The surface this nanobody covers is built mostly from β-strands, with adjoining loops, and it mixes small polar side chains with a few hydrophobic and aromatic ones. It belongs to a DUF4402 domain-containing protein from an Ignavibacteria bacterium. Every structure and binding effect described here is predicted by computer, and none has been measured in a laboratory.

Target sequence: MKHFGKLLTFIIICHSILSAQQVSVPGTARVNMIKPLSITAINNSINFGEIFLTGSAFVYNLHPSQGAVFRIEGHPNRNVIISFSSTSLSNAQWVSQYGGTVGSLNYTPYVVHTGASSVYDLPQVVTNGGSYQLQDVNQNGILYVWVGGTINIQANQPIGDYTGTFNITVTY

Starting nanobody: EVQLQASGGGLVQAGGSLRLSCAASRSISGMVRVGWYRQAPGKQRELVASIAVEDTTFYPDSVKGRFAISRDNAENTVYLQMNSLKPEDTAVYYCNTITGGFEEFWGQGTQVTVSS

This is the structural model for those sequences.
């Protein structure tokens, strides 16, 4: 009675199990979702109005409360960089229609913010390239910016309608 | 309230130079504009120089190239350097400022007399 050997040897050879050492280390995945910036002109007009020449040079002023108003919206409590610059106003388009002498005016902006207030109250100076925090209003970052400034008028300033472009740039 | 004290006026010969000073009672670094005006007898007061925030300067054509405005924020003082003076520059010279609140303040005048 010999019922062993040759068939059982085939089954044992097929299953060698290797135990592998496993090592692991955790990493952290992270993303920060930021509310995008927007800027809205509540009033985009920096209007010095009608100015009568006097025959003498003088400075004319526009108070920021009477100037342009912008609302900045974005991520609450995040700082933004606000940039703007002086620009030249020209009567060249007016002269092209009506004749006369082309002149220029240097416009120097004066900029303030009132935080999240849509009313001109407790203004704080905004400097070119300065950093300012968006105030949190119901998880919306808000800042109101008001723009006035000054122009310098020559004694013999050419007459006509002076226009130019004011640009305000906001970045994170 | 800002007090402004102008000084440095006097008598000078044509072609000469003079330097005016305007001392402020508080910081000038936050002011919208500081300027110099002049008024001769029987004439309107006229701007001769201004310096705005970030040190942007302006000169009317009558003095451009001859006058230079500068400021020293540490000393709260504004200067007017006047070169190549002419008899027509004879006037009382005033400094003025526009503050951050857009209020305007004037200094006492200083006499500049240019003889031929």
């Amino acid at each position: 009675m010999k019922h062993f050997g040759k068939l059982l040897t085939f089954i044992i050879i097929c299953h060698s199990i290797l135990s592998a050492q496993q090592v692991s280390v955790p990493g952290t995945a992270r993303v920060n979702m930021i509310k995008p910036l927007s800027i809205t002109a509540i009033n985009n007009s920096i209007n010095f109005g009608e100015i009568f020449l006097t025959g003498s040079a003088f400075v004319y002023n526009l108070h920021p409360s009477q100037g342009a108003v912008f609302r900045i919206e974005g991520h609450p409590n995040r700082n933004v960089i606000i940039s703007f610059s002086s620009t030249s106003l020209s009567n060249a388009q007016w002269v092209s229609q009506y004749g006369g002498t082309v002149g220029s005016l240097n416009y120097t902006p004066y900029v303030v913010h009132t935080g999240a207030s849509s009313v001109y109250d407790l203004p704080q100076v905004v400097t070119n390239g300065g950093s300012y925090q968006l105030q949190d209003v119901n998880q919306n970052g808000i800042l109101y910016v008001w723009v006035g400034g000054t122009i310098n008028i020559q004694a013999n300033q050419p007459i006509g309608d002076y226009t130019g472009t004011f640009n305000i740039t906001v970045t994170y | 309230e800002v007090q402004l004290q102008a000084s440095g006026g006097g008598l000078v010969q044509a072609g000469g130079s003079l330097r005016l000073s305007c001392a402020a009672s508080r910081s000038i670094s936050g002011m919208v504009r500081v300027g110099w005006y002049r008024q001769a007898p029987g004439k309107q007061r006229e701007l001769v120089a201004s310096i705005a925030v970030e040190d942007t300067t302006f000169y009317p054509d009558s003095v451009k190239g001859r006058f230079a405005i500068s400021r020293d924020n540490a000393e709260n003082t504004v200067y007017l350097q006047m070169n190549s003076l002419k008899p027509e520059d004879t006037a009382v010279y005033y400094c003025n400022t526009i503050t951050g609140g857009f209020e305007e303040f004037w200094g006492q005048g200083t006499q500049v007399t240019v003889s031929s």

Residues are numbered sequentially along each chain, not by an antibody scheme. Substitutions are always in the binder, and each mutant is made from the running best and compared with it.

In the starting model, the binder's Val32 in CDR1, and Gly100 and Phe102 in CDR3, gather around the target's Tyr110. Ser50 and Phe58 of CDR2 meet the target's Asn152. The framework takes part too: Leu47 lies along target residues Ala57 to Val59, and Asp61 hydrogen-bonds to the target's Gln154.

Q: What happens when Y59F removes a hydroxyl group from CDR2?

A: The mutant is about level by the score, and the starting design remains the running best. Tyrosine and phenylalanine both only graze the target's Gln154, so the hydroxyl seems to contribute little.

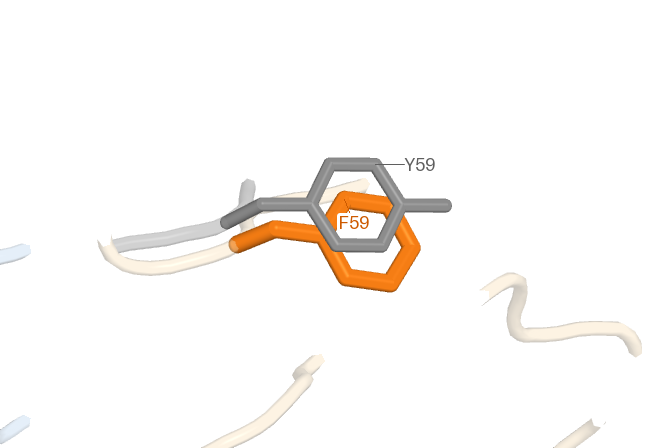
Y59F, with the old side chain in gray and the new in orange; target residues are blue in the close-ups, but none is near enough to be drawn here. Throughout, dashed lines are the polar contacts of just the one model drawn; only those that persist from model to model count as bonds in the text.

Q: And if S50A removes a different CDR2 hydroxyl?

A: Predicted affinity is much lower. Ser50 forms a hydrogen bond with the target's Asn152, whereas alanine makes no lasting contact. A lone methyl group is probably too small, or too nonpolar, to engage this part of the surface.

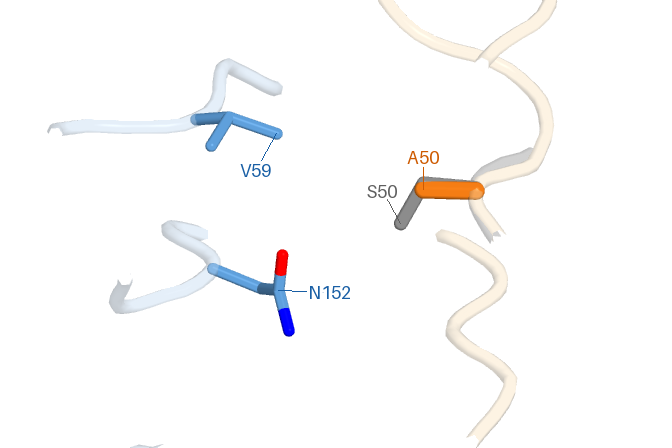
S50A with the target's Val59 and Asn152.

Q: How does V53L/G100F fare, with larger hydrophobic residues in CDR2 and CDR3?

A: It comes out behind in the prediction. Val53 has no stable contact, and leucine only brushes the target's Tyr110. Phe100 rests against the target's Tyr110 and Val125, but the hydrogen bond from the Gly100 backbone to Tyr110 is gone. The added hydrophobic contact does not pay off, though either substitution could be responsible.

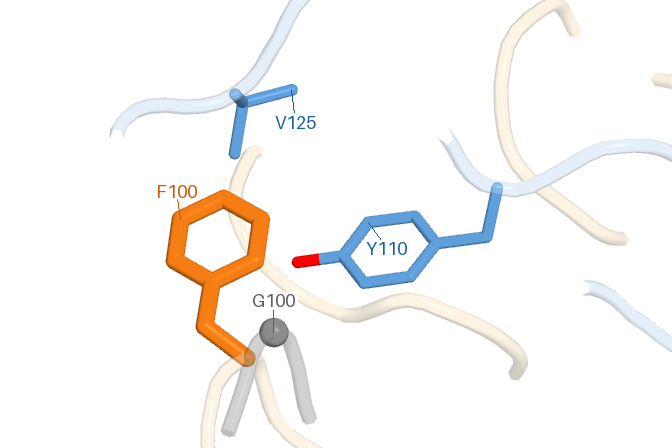
G100F with the target's Tyr110 and Val125.

Q: What about S50G/G100D, which removes one side chain and adds an acidic one?

A: It is far inferior by the score. The original residues hydrogen-bond to the target's Asn152 and Tyr110, but the mutant cannot be placed on the target with confidence, so there are no new contacts to read. Given the alanine result, stripping position 50 might be enough to explain this, although aspartate may share the blame.

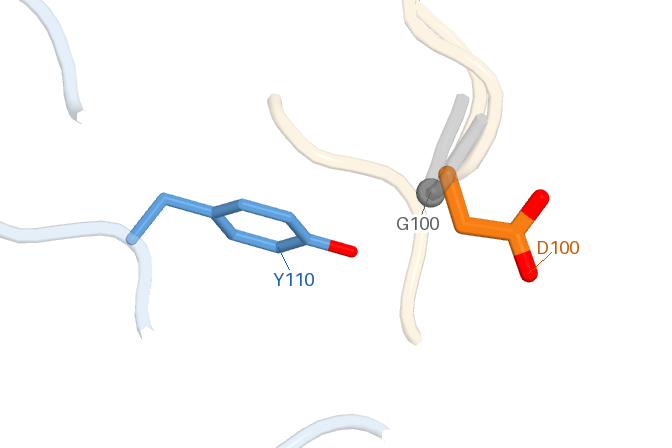
G100D with the target's Tyr110.

Q: Suppose the aspartate is paired with another CDR2 substitution, in A52V/G100D?

A: This is predicted to impair binding severely. Ala52 lightly touches the target's Thr108 and Gly100 bonds to its Tyr110, while the mutant has no reliable modelled arrangement. G100D is common to both of these pairs, which makes it suspect, but a branched valine could also crowd position 52.

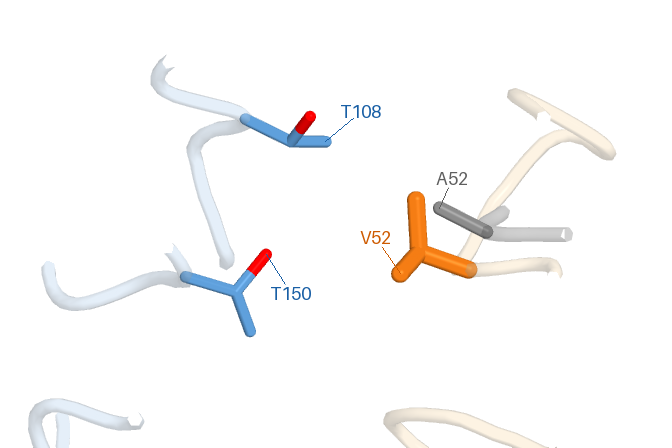
A52V with the target's Thr108 and Thr150.

Q: What does V32S do, putting a small polar residue in CDR1?

A: The mutant falls far behind in the prediction. Both valine and serine lie against the target's Tyr110, so no partner is lost. The difference is plausibly the quality of the contact, since valine's two methyl groups offer an aromatic ring more nonpolar surface than serine can.

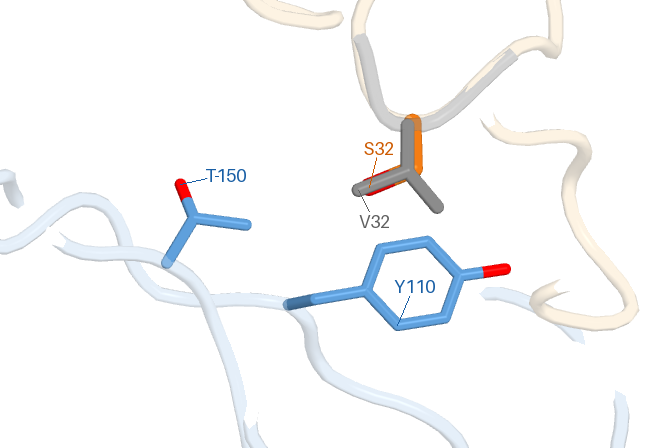
V32S with the target's Tyr110 and Thr150.

Q: What follows when F102R trades a CDR3 ring for a positive charge?

A: Predicted affinity drops steeply. Phe102 nestles among the target's Asn61, Leu62, His63, Pro64 and Tyr110. Arginine keeps only His63 and adds a hydrogen bond to the target's Ser65. Elsewhere, the binder's Tyr37 bonds to the backbone of the target's Val59, and its Ile98 settles against the target's Val59 and Asn61. These gains apparently cannot replace a flat hydrophobic ring that fits several neighbours at once.

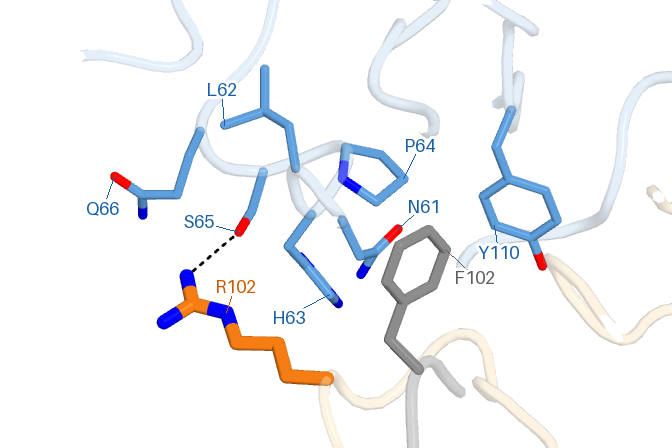
F102R with the target's Asn61 to Gln66 and Tyr110.

Q: How does G100E, a single acidic substitution in CDR3, compare?

A: It is superior by the score and becomes the running best. Glycine's backbone hydrogen bond to the target's Tyr110 disappears, and glutamate only skims that residue, but the binder's Val53 now leans on it. The benefit may therefore be indirect, through a shift in how the loops sit. That backbone bond is evidently dispensable, so its loss alone is a weak explanation for the earlier mutants at this position.

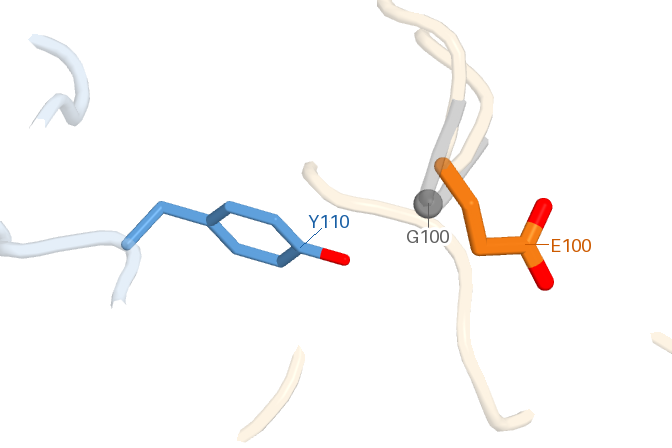
G100E with the target's Tyr110.

Q: With Glu100 in place, what is the effect of F58M in CDR2?

A: Predicted affinity is far lower. Phe58 lies across the target's Asn152 and Gln154. Methionine keeps Asn152 but contacts the target's Asn106 in place of Gln154, and the binder's Asp61 also loses a hydrogen bond to Gln154. A rigid ring may hold this polar patch in register better than a flexible chain does.

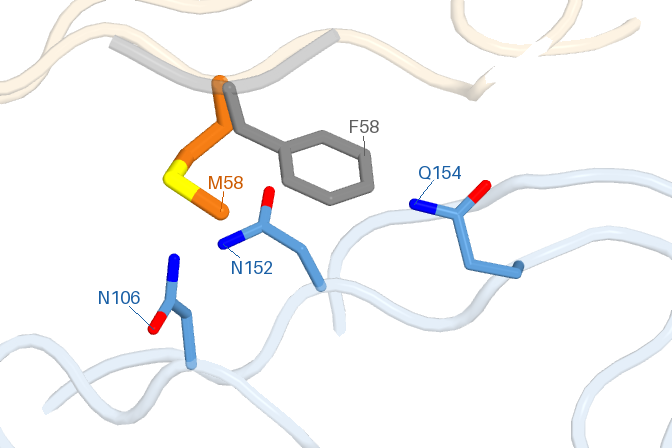
F58M with the target's Asn106, Asn152 and Gln154.

Q: What of V32M/E54R, which lengthens a CDR1 side chain and reverses a CDR2 charge?

A: It is greatly inferior by the score. In the running best, Val32 sits on the target's Tyr110 and Glu54 hydrogen-bonds to the backbone of its Asn128. The mutant yields no trustworthy model of the complex. Methionine may fit poorly, and arginine cannot accept a hydrogen bond as a carboxylate does, but the two effects cannot be separated.

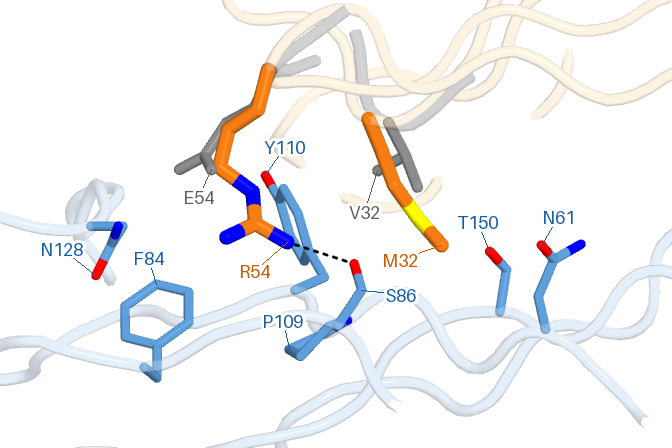
V32M/E54R with nearby target residues, including Ser86, Tyr110 and Asn128.

Q: What does adding one methyl group to CDR3 with G101A do?

A: Predicted affinity is essentially unchanged, and the running best keeps its glycine. Either residue makes only glancing contact with the target's His63, so the methyl group seems to have room but little to do.

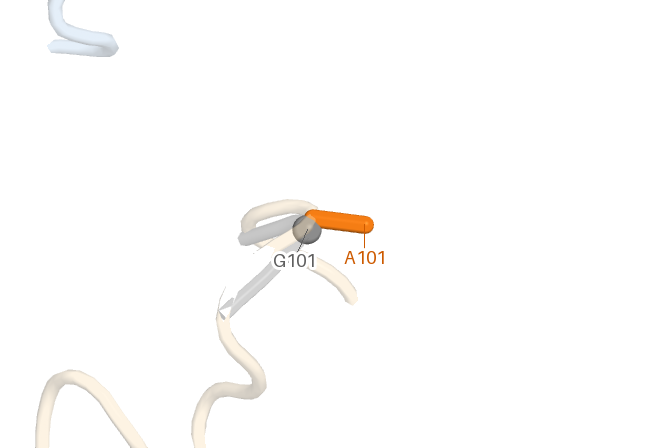
G101A, with no target residue near enough to be drawn.

Q: And E100T, which makes position 100 short, branched and neutral?

A: This is predicted to impair binding. Threonine grazes the target's Tyr110 just as glutamate does, but the binder's Val53 loses its contact with that ring. The same contact arrived with G100E, which supports the idea that glutamate acts partly through the neighbouring loop.

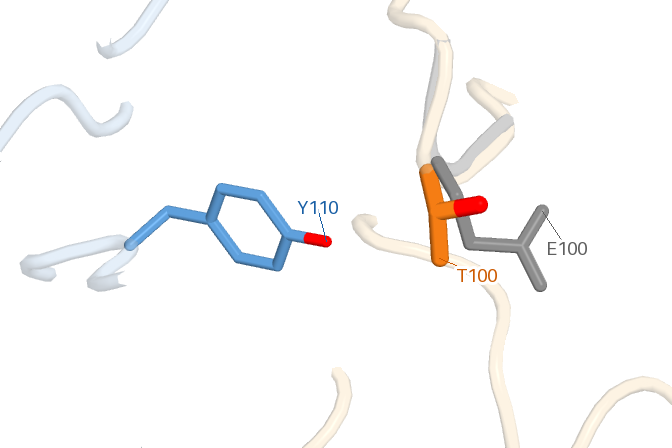
E100T with the target's Tyr110.

Q: How do two CDR2 substitutions, S50A/Y59M, fare together?

A: They come out far behind in the prediction. In this running best, Ser50 only brushes the target's Val59 and Asn152, and alanine retains just the touch on Val59. Met59 gives up tyrosine's slight contact with the target's Gln154. S50A was costly alone and is the likelier cause, although these faint contacts do not explain so large a drop.

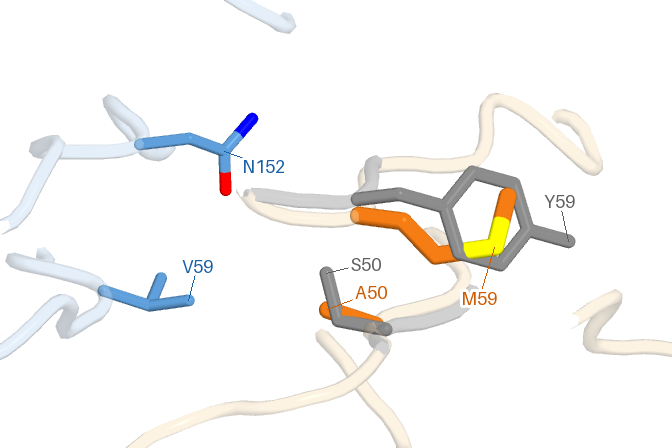
S50A/Y59M with the target's Val59 and Asn152.

Q: What happens when G30T gives a CDR1 glycine a side chain?

A: Predicted affinity is higher, and Thr30 joins Glu100 in the running best. Gly30 scarcely reaches the target's Tyr110. Threonine hydrogen-bonds to it through the backbone and also packs against the target's Val125. Its branched side chain probably supplies a little hydrophobic contact while restraining a flexible loop.

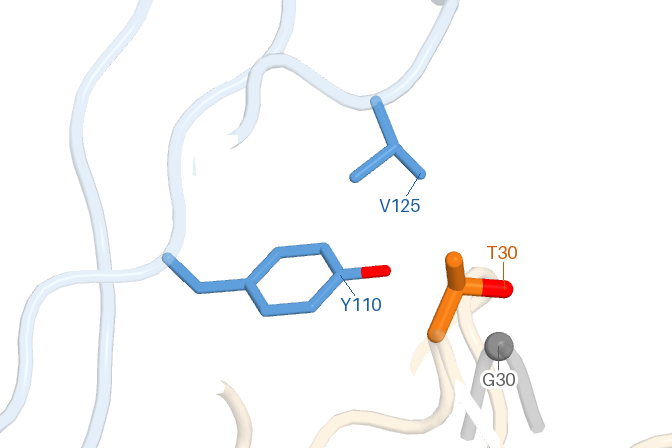
G30T with the target's Tyr110 and Val125.

Q: Does it matter if E54D shortens a CDR2 acid by one carbon?

A: The mutant comes out ahead in the prediction and becomes the running best. Glu54 touches the target's Asn128 and bonds to its backbone, whereas Asp54 bonds to the target's Ser86. The binder's Ala52 also closes onto the target's Thr108. The charge is the same, so reach is the likely difference, with the shorter acid letting CDR2 sit closer to the strand.

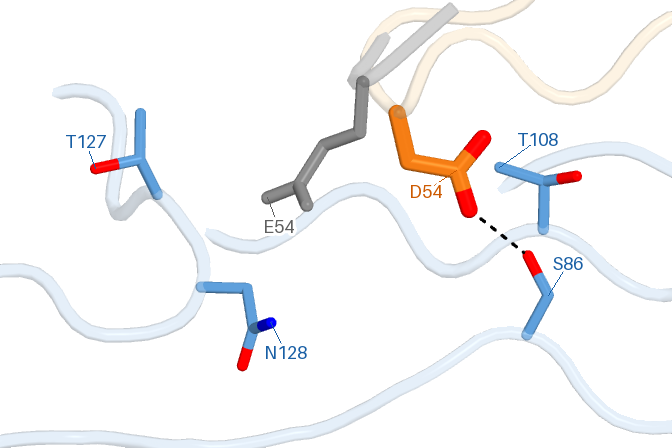
E54D with the target's Ser86, Thr108, Thr127 and Asn128.

Q: What comes of S50N/I98L, an amide in CDR2 and a change of branching in CDR3?

A: The pair is predicted to improve binding, and both are carried forward. Position 50 exchanges its hydrogen bond to the target's Asn152 for packing on the target's Val59. Leu98 rests firmly on the target's Asn61, which isoleucine only grazes. The binder's Arg33 gains a hydrogen bond to that asparagine, and its Phe58 reaches the target's Ala57. Meanwhile, the binder's Leu47 loses its backbone pairing with Ala57 and its contact with Val59.

Neither substitution can be credited alone. The result does suggest that position 50 suits a polar side chain without needing the particular bond to Asn152.

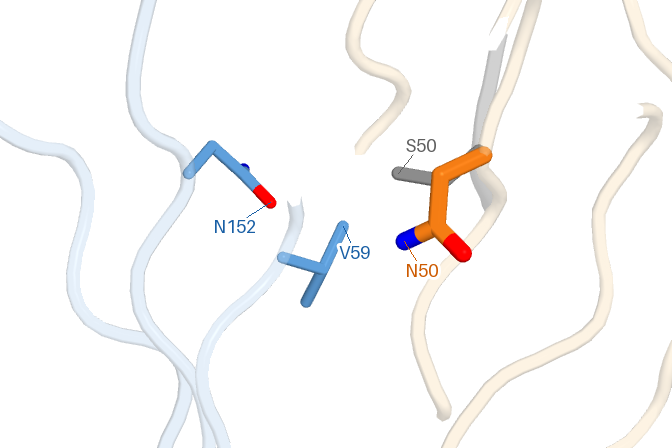
S50N with the target's Val59 and Asn152.

Q: What if L98P puts a proline in CDR3?

A: Predicted affinity is much lower. Proline loses leucine's contact with the target's Asn61, and the effects spread: the binder's Thr30 loses its bond to the target's Tyr110, Val53 leaves that ring, and Asn50 leaves the target's Val59. The binder's Leu47 regains its former contacts, but that is not enough. Proline restricts the backbone and lacks an amide hydrogen, so it may distort the base of the loop.

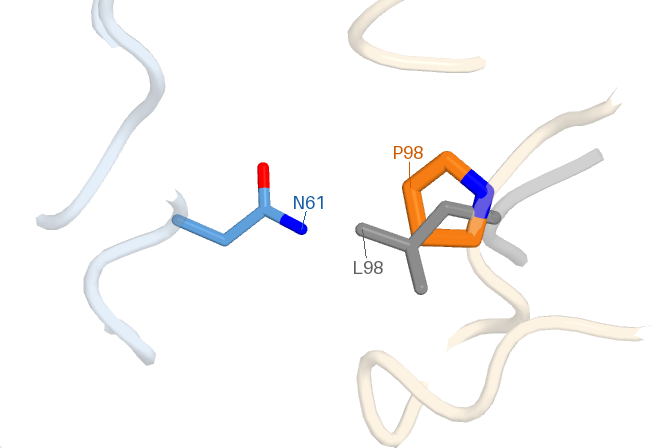
L98P with the target's Asn61.

Q: How does V32Y/A52R do, with large side chains in both CDR1 and CDR2?

A: It is inferior by the score, and the running best stands. Tyr32 keeps valine's contact with the target's Tyr110, adds Pro109 and Thr150, and bonds to the backbone of Thr108 and Pro109. Arg52 keeps alanine's contact with the target's Thr108 and adds a hydrogen bond. The binder's Glu46 meets the target's Ser56, and its Leu47 recovers the contacts it had lost.

However, the binder's Thr30 lets go of the target's Tyr110 and Val125, and its Asn50 of the target's Val59. One or both bulky residues may shift the binder, winning local contacts at the cost of more useful ones.

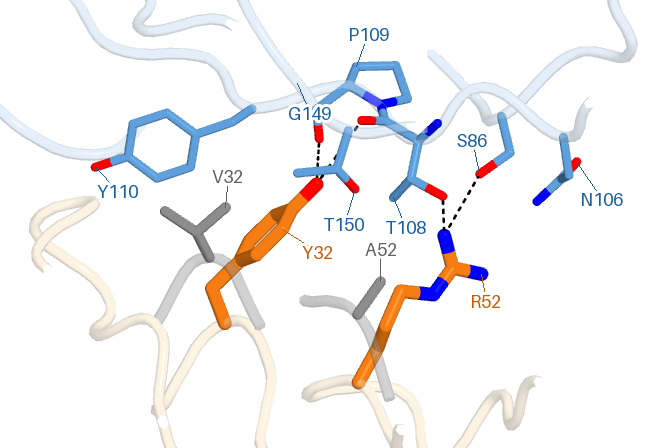
V32Y/A52R with nearby target residues, including Thr108, Pro109, Tyr110 and Thr150.

The best design overall is G30T/S50N/E54D/I98L/G100E. Its predicted affinity is far higher than that of the starting nanobody, and its interface is modelled with confidence.

Final nanobody: EVQLQASGGGLVQAGGSLRLSCAASRSISTMVRVGWYRQAPGKQRELVANIAVDDTTFYPDSVKGRFAISRDNAENTVYLQMNSLKPEDTAVYYCNTLTEGFEEFWGQGTQVTVSS

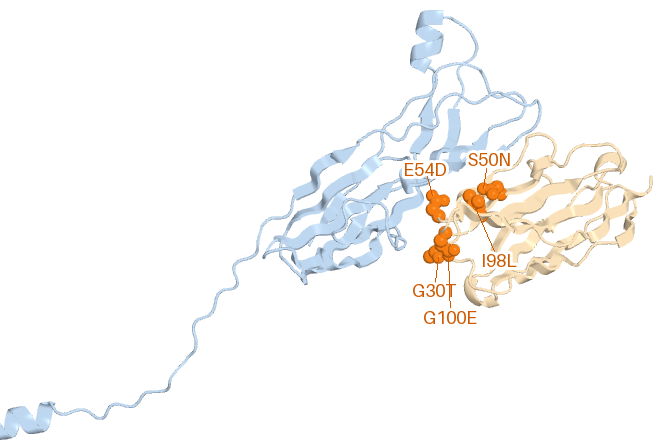
The final complex, with the target in pale blue, the binder in pale orange and the side chains that differ from the start as orange spheres.

For this target, the predictions favor surrounding its Tyr110 with compact side chains at binder positions 30, 32 and 53, namely threonine and two valines. They also favor an aromatic Phe102 that bridges from that tyrosine to target residues Asn61 to Pro64. Glutamate is preferred at binder position 100, and in the final model it packs on the target's Tyr110 and Val125.

Along the neighbouring strands, the predictions favor a polar residue at binder position 50 and a leucine at 98, with Arg33 spanning the target's Val59 and Asn61. A short acid at binder position 54 suits the target's Ser86, while the binder's Phe58 ring and Asp61 hold the target's Gln154. Binder positions 59 and 101 tolerate conservative substitutions.

The predictions argue against alanine at binder position 50, serine at 32, proline at 98, and replacing the ring at 58 with methionine or at 102 with arginine. Larger residues at 32 and 52, and aspartate at 100, also call for caution, though they appear only in paired substitutions. An added contact is worth having only if the rest of the modelled interface stays well seated.